Substitutions in a minibinder designed against UPF0102 protein DF427_08885

The starting design was a 79-residue minibinder that laid three strands, their loops and a helix against UPF0102 protein DF427_08885 from a Moraxellaceae bacterium. All structures and binding effects described here were computed, not measured.

Target sequence: MEWQPPFSPPSLPDRQQAGAEAELSARHHLEQHGCQFVCANYRSRRGEIDLVMTHHNRLLFIEVRMRRHEAFGGAAGSITYAKQQKVIACARAFLHHHPQFYNHDCRFDVVTLQRLQHSWQIDWLPDAFTT

Starting binder sequence: MEKIFAEFFPYEEKKGIYFGLQFEYKGDFYHLPSYEYNKKTKKLKILSEPLDPDLPKSIYKSGEKYFEKQIKKYLKKLQ

Modelled complex:
């Protein structure tokens, strides 16, 4: 069995290179606002988490969403109940494998991004849903 | 030979560094037990237990060898 890092070339055969750019932009935005990066694209059998970060001893499970220009504001924090349950289940798997965070308060946040001409409009929505 | 693409993620704190490894095997995602490196004592410690009975022991064993190599490589860069 040969083990290697994921994908040598930066272009993945995934569907959205723009999604990868948005996630990196969200991470940098949160870092500029005092968050510390833990990991990206944490996956389990039950779901996935786009970003895991800390802020003031709080563990943040973050969903990154790109929105269309005309959908600004109205659907920014809306995540289906089914998607919320997948993120929550994946967060439980994360905590099981990383017991150093057992005493952290946890929060589920959303970061929305809208592509502008030369930049991103980024909105950080703390506590977007709960268990 | 089959290939496993694994994502290695270090997380550095003030007193220690934590390590995780996630990978896909036969359509499912798995995680190896995480590690903590204590910066003062320079000791490496396993923090969690394997919980996936469906993952073959040979995969755990080869994955742990890879994971330890990645941890050592990361720690060398900090010297």
């Amino acid at each position: 069995m040969e083990w290697q890092p994921p994908f040598s070339p930066p272009s993945l055969p995934d569907r959205q290179q723009a999604g990868a750019e948005a996630e990196l932009s969200a991470r940098h935005h949160l870092e500029q606002h005092g968050c510390q990066f833990v990991c990206a694209n944490y996956r389990s059998r039950r779901g996935e988490i786009d970003l895991v970060m800390t802020h003031h001893n709080r563990l943040l499970f973050i969903e990154v969403r790109m929105r269309r220009h005309e959908a600004f504001g109205g659907a920014a924090g809306s995540i289906t109940y089914a998607k919320q349950q997948k993120v929550i289940a994946c967060a439980r798997a994360f905590l099981h494998h990383h017991p150093q965070f057992y005493n952290h308060d946890c929060r589920f946040d959303v970061v929305t991004l809208q592509r502008l001409q030369h930049s991103w409009q980024i909105d950080w929505l703390p506590d977007a849903f709960t268990t | 030979m089959e290939k496993i693409f694994a994502e290695f993620f270090p997380y550095e704190e003030k007193k220690g560094i934590y390590f995780g490894l996630q990978f896909e095997y036969k359509g499912d995602f798995y995680h190896l037990p995480s590690y903590e490196y204590n910066k003062k004592t320079k000791k490496l410690k396993i923090l969690s237990e394997p919980l996936d009975p469906d993952l073959p022991k040979s995969i755990y064993k080869s994955g742990e060898k890879y994971f330890e190599k990645q941890i050592k490589k990361y720690l060398k860069k900090l010297q």

The binder's first strand paired with the target backbone at Glu2 and Gln4, and several binder side chains gathered around target Trp3. The other strands met target Tyr42 to Arg45, while loops reached target His96 to Pro99. Each candidate carried substitutions in the binder and was compared with the parent sequence, the best design up to that point.

The first candidate had tyrosine in place of Phe9, isoleucine in place of Tyr18 and phenylalanine in place of Leu47. On the target, these positions had touched Cys39, Tyr42 and His98; Gln100; and Pro99, respectively. The modelled interface deteriorated. No reliable pose emerged, and no single substitution could be blamed.

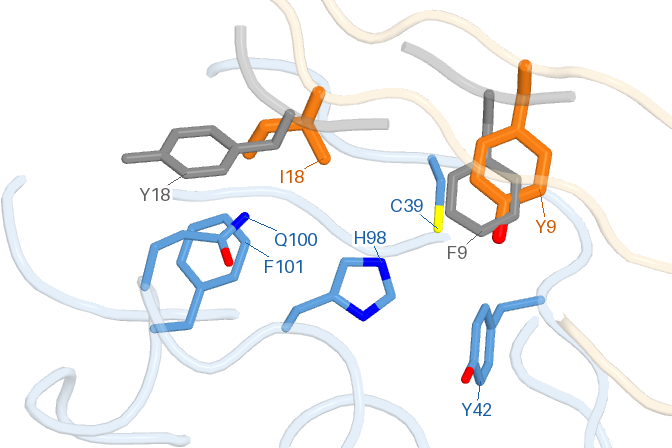
Tyrosine in place of Phe9 and isoleucine in place of Tyr18 near target Cys39, Tyr42 and Gln100, with old side chains gray, new ones orange and target residues blue. Each close-up shows one of several predicted models, with close polar atoms joined by dashes; the discussion ignores those that don't recur across predictions.

Next came threonine in place of Ser48, tryptophan in place of Asp52 and phenylalanine in place of Ser62. Ser48 had only grazed the target, Asp52 had formed a salt bridge with target Arg45, and Ser62 had hydrogen-bonded to target Trp3. The score hardly moved, and the parent sequence stayed. New packing against target His97, Pro99 and Phe7 may have offset the lost polar contacts.

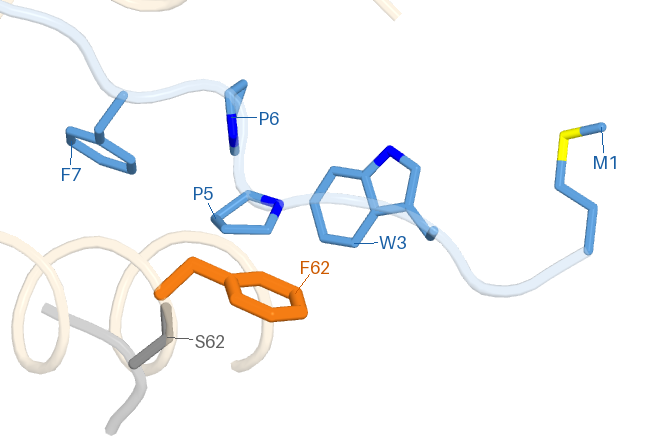
Phenylalanine in place of Ser62, near target Trp3 and Phe7.

Aspartate in place of Glu2 and threonine in place of Ile4 altered the segment paired with the target's N terminus, and were joined by glutamate in place of the lightly engaged Ser48. This candidate was inferior by the score, its placement uncertain. Removing isoleucine's hydrophobic contact with target Met1 and Trp3 was one possible cause.

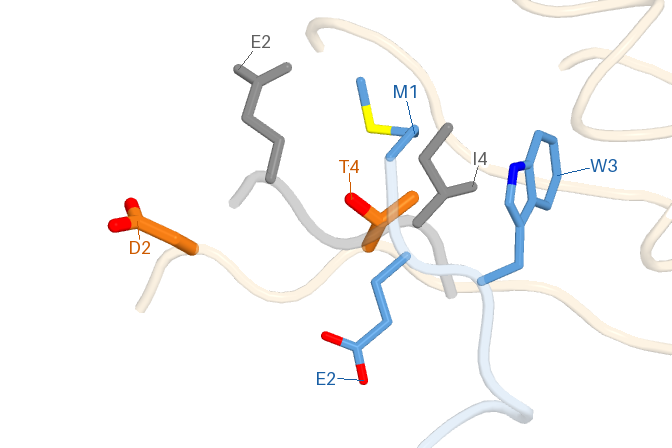
Threonine in place of Ile4 and aspartate in place of Glu2, laid onto the earlier pose beside target Met1 to Trp3.

Asparagine was tried in place of Phe5, which lay against target Gln4 and Pro6. The modelled interface held level, and the change was not kept. Asparagine still touched Pro6 and now hydrogen-bonded to Gln4, apparently an even trade.

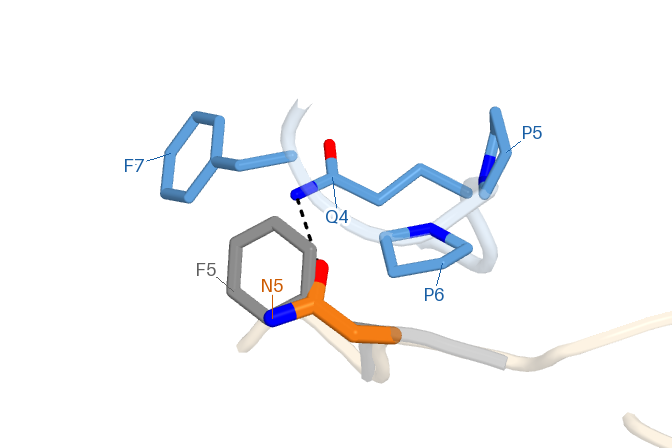
Asparagine in place of Phe5, near target Gln4 and Pro6.

In the third strand, leucine went in place of Phe29, which rested on target Arg43 and Ser44. The result was inferior by the score. With no dependable pose, it could only be guessed that a flat ring suited this surface better.

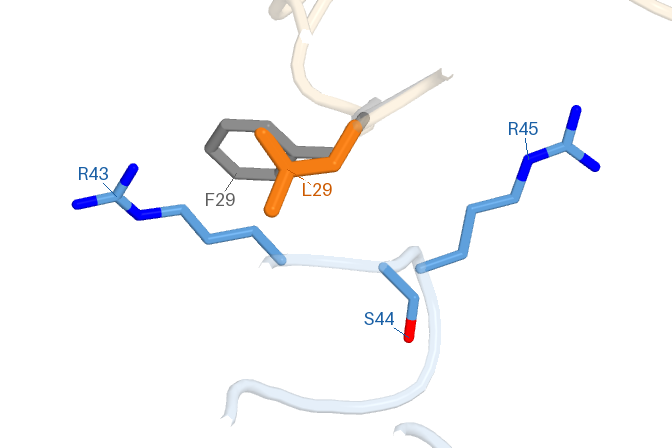
Leucine in place of Phe29, laid onto the earlier pose beside target Arg43 to Arg45.

Valine in place of Leu47 shortened a loop side chain touching target Pro99. The modelled interface improved greatly, and this became the parent sequence. Valine kept that contact, while new hydrogen bonds joined binder Phe29, Ser48 and Glu49 to target Arg45, His97 and His96, respectively. The smaller residue probably let the loop settle closer, although some contacts were lost, including binder His31's hydrogen bond to target Tyr42.

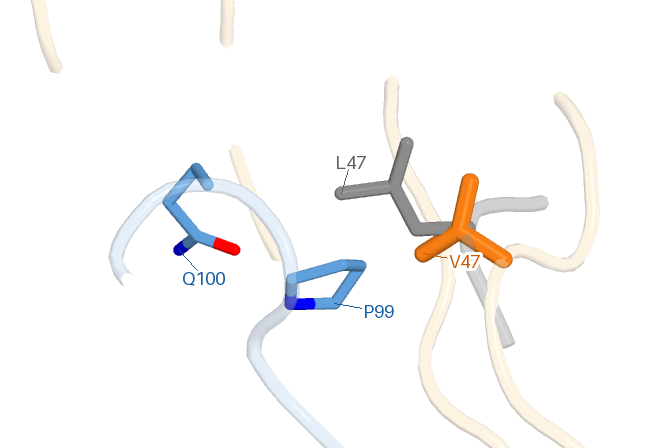
Valine in place of Leu47, near target Pro99 and Gln100.

Another candidate combined phenylalanine in place of Ala6, phenylalanine in place of Tyr11 and methionine in place of Leu51. Their target partners had been Trp3; Val38 and Phe101; and Arg46, Ala93 and His96. The modelled interface deteriorated sharply and had no convincing arrangement. Crowding beside target Trp3 was plausible, but was not tested alone.

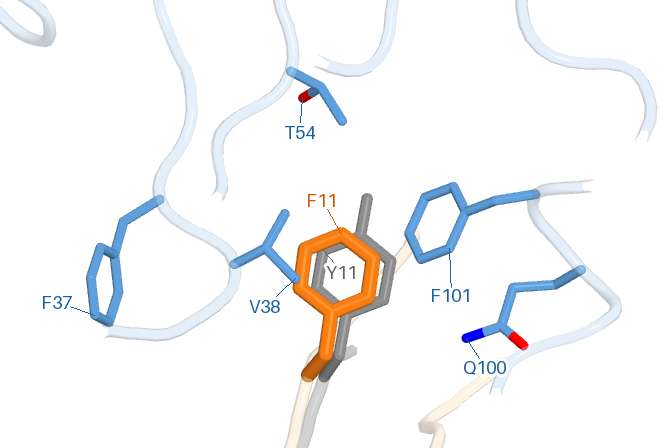
Phenylalanine in place of Tyr11, near target Val38 and Phe101.

Phenylalanine in place of Val47 revisited the contact with target Pro99. It proved far inferior by the score. The ring reached both Pro99 and Gln100 of the target, yet the hydrogen bonds gained with valine vanished, suggesting that bulk here held the loop away.

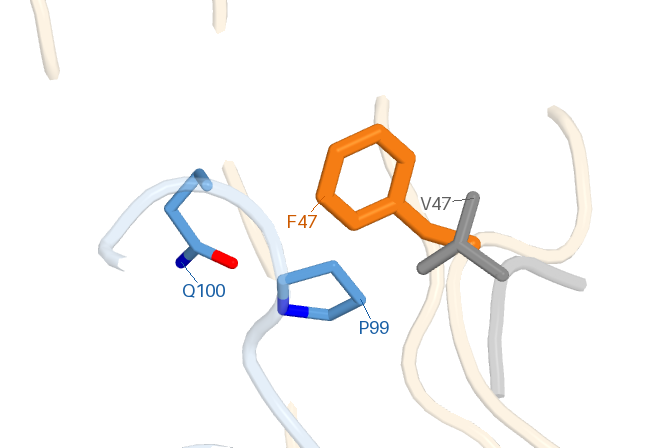
Phenylalanine in place of Val47, near target Pro99 and Gln100.

Isoleucine in place of Phe23, valine in place of Ser34 and alanine in place of Leu51 followed. The originals had met the target at Trp3, at the His97 backbone, and at Arg46, Ala93 and His96. The modelled interface deteriorated severely. The binder could not be placed reliably, leaving the cause unresolved.

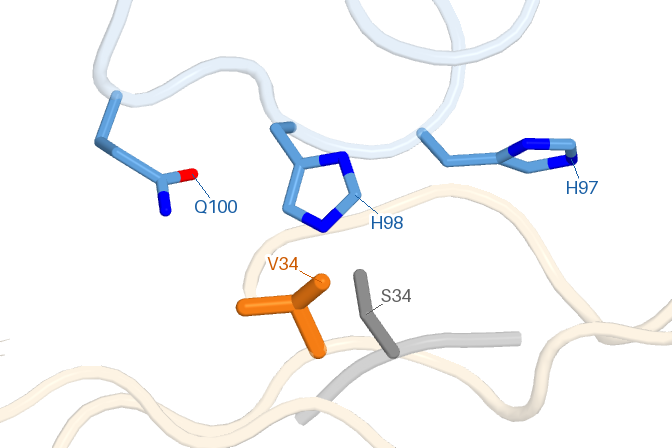
Valine in place of Ser34, near target His97 and His98.

Asparagine was put in place of third-strand His31, which touched target Tyr42 and His97 and hydrogen-bonded to the backbone of target Arg43. Superior by the score, this candidate became the parent sequence. Asparagine kept the backbone bond and added one to Tyr42, while binder Leu51 gained contact with His97. The compact amide seemed better fitted to these polar partners.

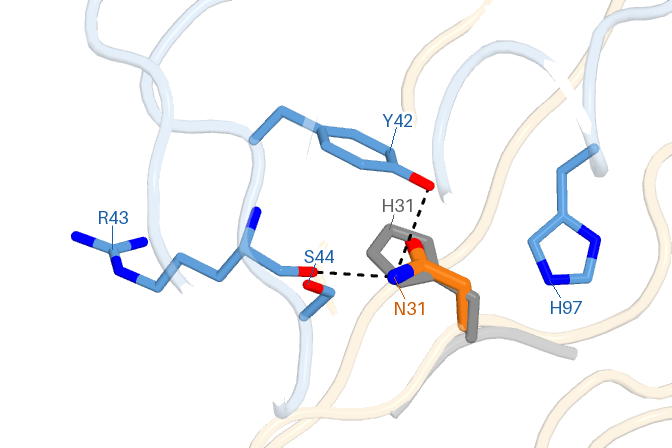
Asparagine in place of His31, near target Tyr42, Arg43 and His97.

Glutamate in place of Leu51 brought charge to a loop position lying on target Ala93, His96 and His97. A large deterioration of the modelled interface followed. Glutamate hydrogen-bonded to His97 but no longer packed against it or Ala93, implying that nonpolar coverage mattered more.

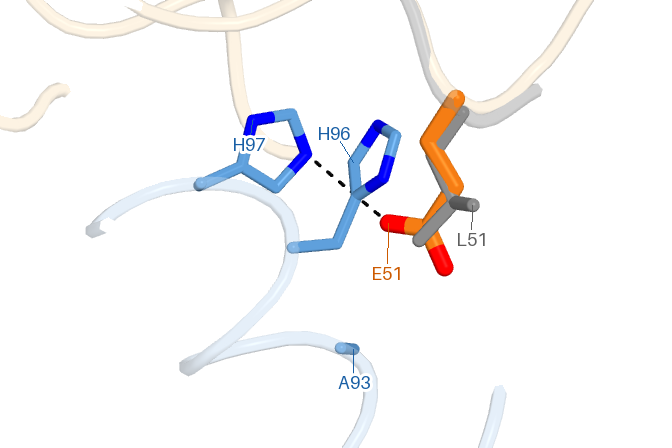
Glutamate in place of Leu51, near target Ala93, His96 and His97.

Tyrosine was tested in place of Leu32, a loop residue that only brushed target His97. The candidate was far inferior by the score and lacked a trustworthy pose. So marginal a contact did not explain the result.

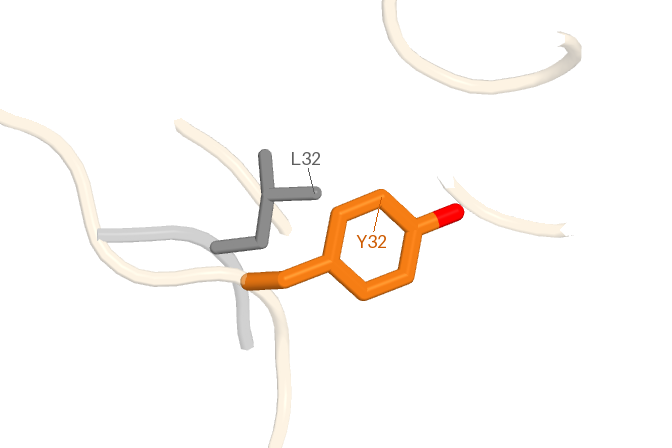
Tyrosine in place of Leu32, with no target residue near enough to draw.

Asparagine in place of Phe5 returned, now with leucine in place of Phe8 and methionine in place of Phe9. Phe5 had touched target Gln4, Pro6 and Phe7, Phe8 had no steady partner, and Phe9 had met target Cys39, Tyr42 and His98. The modelled interface improved, and all three were carried forward. Asparagine again bonded to Gln4, and flexible methionine kept the packing against Cys39 and Tyr42. Asparagine alone had been neutral in an earlier parent sequence, and the gain could not be assigned to one substitution.

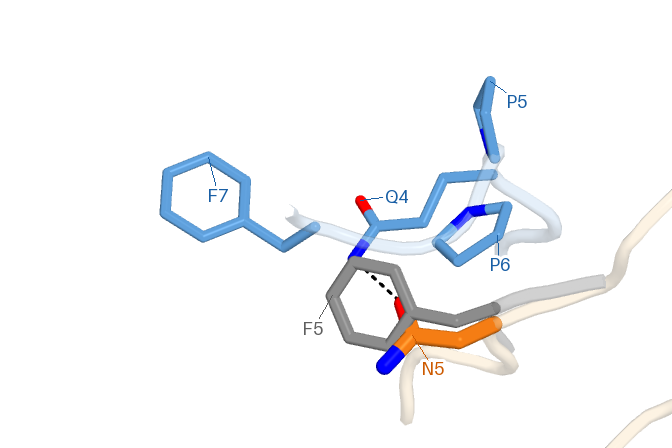
Asparagine in place of Phe5, near target Gln4, Pro6 and Phe7.

Proline in place of Lys3 changed a first-strand residue touching target Glu2 and Gln4. The score was much the same, and lysine stayed. Proline lay against target Met1 and Trp3, and the strand pairing shifted, with new backbone bonds perhaps compensating for lost pairing.

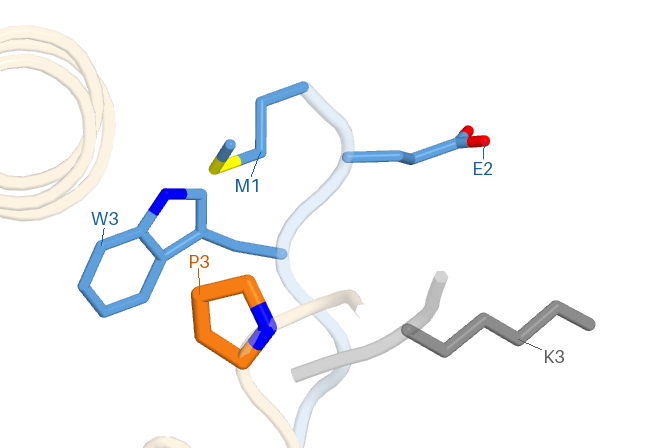
Proline in place of Lys3 near target Met1 to Trp3, with the old binder laid onto the new pose.

Alanine went in place of Ser34, which hydrogen-bonded to the backbone of target His97. The modelled interface was essentially unchanged, and serine was retained. Alanine packed against His97 instead, so the bond appeared dispensable.

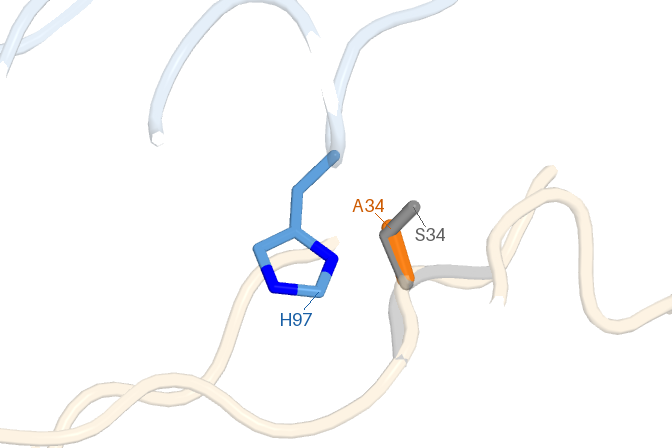
Alanine in place of Ser34, near target His97.

Isoleucine was placed at position 48 in place of serine, which by now both touched and hydrogen-bonded to target His97. The modelled interface deteriorated markedly, with no settled pose. Loss of the hydroxyl, perhaps with crowding, was a likely reason; threonine, which keeps that group, had been tolerated in an earlier combination.

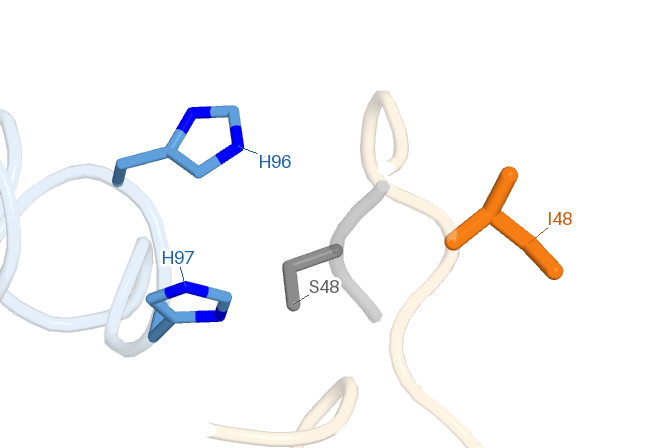
Isoleucine in place of Ser48, near target His96 and His97.

A further candidate had glycine in place of Asn31, alanine in place of Pro33 and aspartate in place of Glu49. Asn31 had bonded to target Tyr42 and Arg43, Pro33 had skimmed target His97, and Glu49 had made a backbone hydrogen bond to target His96. It was far inferior by the score, with no credible pose. Losing the asparagine's bonds may have contributed, though that change was not isolated.

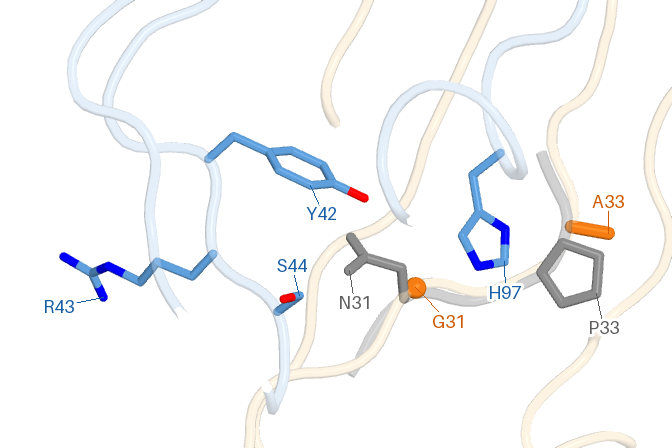
Glycine in place of Asn31 and alanine in place of Pro33, near target Tyr42, Arg43 and His97.

The best design overall carried Asn5, Leu8, Met9, Asn31 and Val47. It was far superior to the start by the score, and its interface was predicted with confidence.

Final binder sequence: MEKINAELMPYEEKKGIYFGLQFEYKGDFYNLPSYEYNKKTKKLKIVSEPLDPDLPKSIYKSGEKYFEKQIKKYLKKLQ

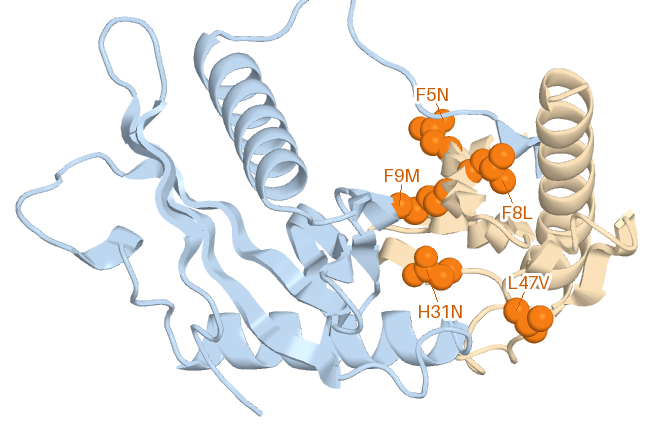
The final complex, with the target pale blue, the binder pale orange and side chains differing from the start as orange spheres.

The predictions favored a binder that paired its first strand with the target's N terminus and surrounded target Trp3 with largely nonpolar side chains, here Ile4, Ala6, Phe23, Ile59 and Tyr66, although none of these was varied alone. Against target Tyr42 to Arg45, they preferred a small amide at binder position 31 and an aromatic ring at 29. Along target Ala93 to Pro99, they favored compact valine at 47, a small hydroxyl-bearing residue at 48 and hydrophobic leucine at 51. Binder positions 3, 5 and 34 tolerated the changes tried, while Leu8 and Met9 were supported only as part of a group. The changes to avoid, by these predictions, were a large ring at 47, isoleucine at 48, negative charge at 51, leucine at 29 and tyrosine at 32.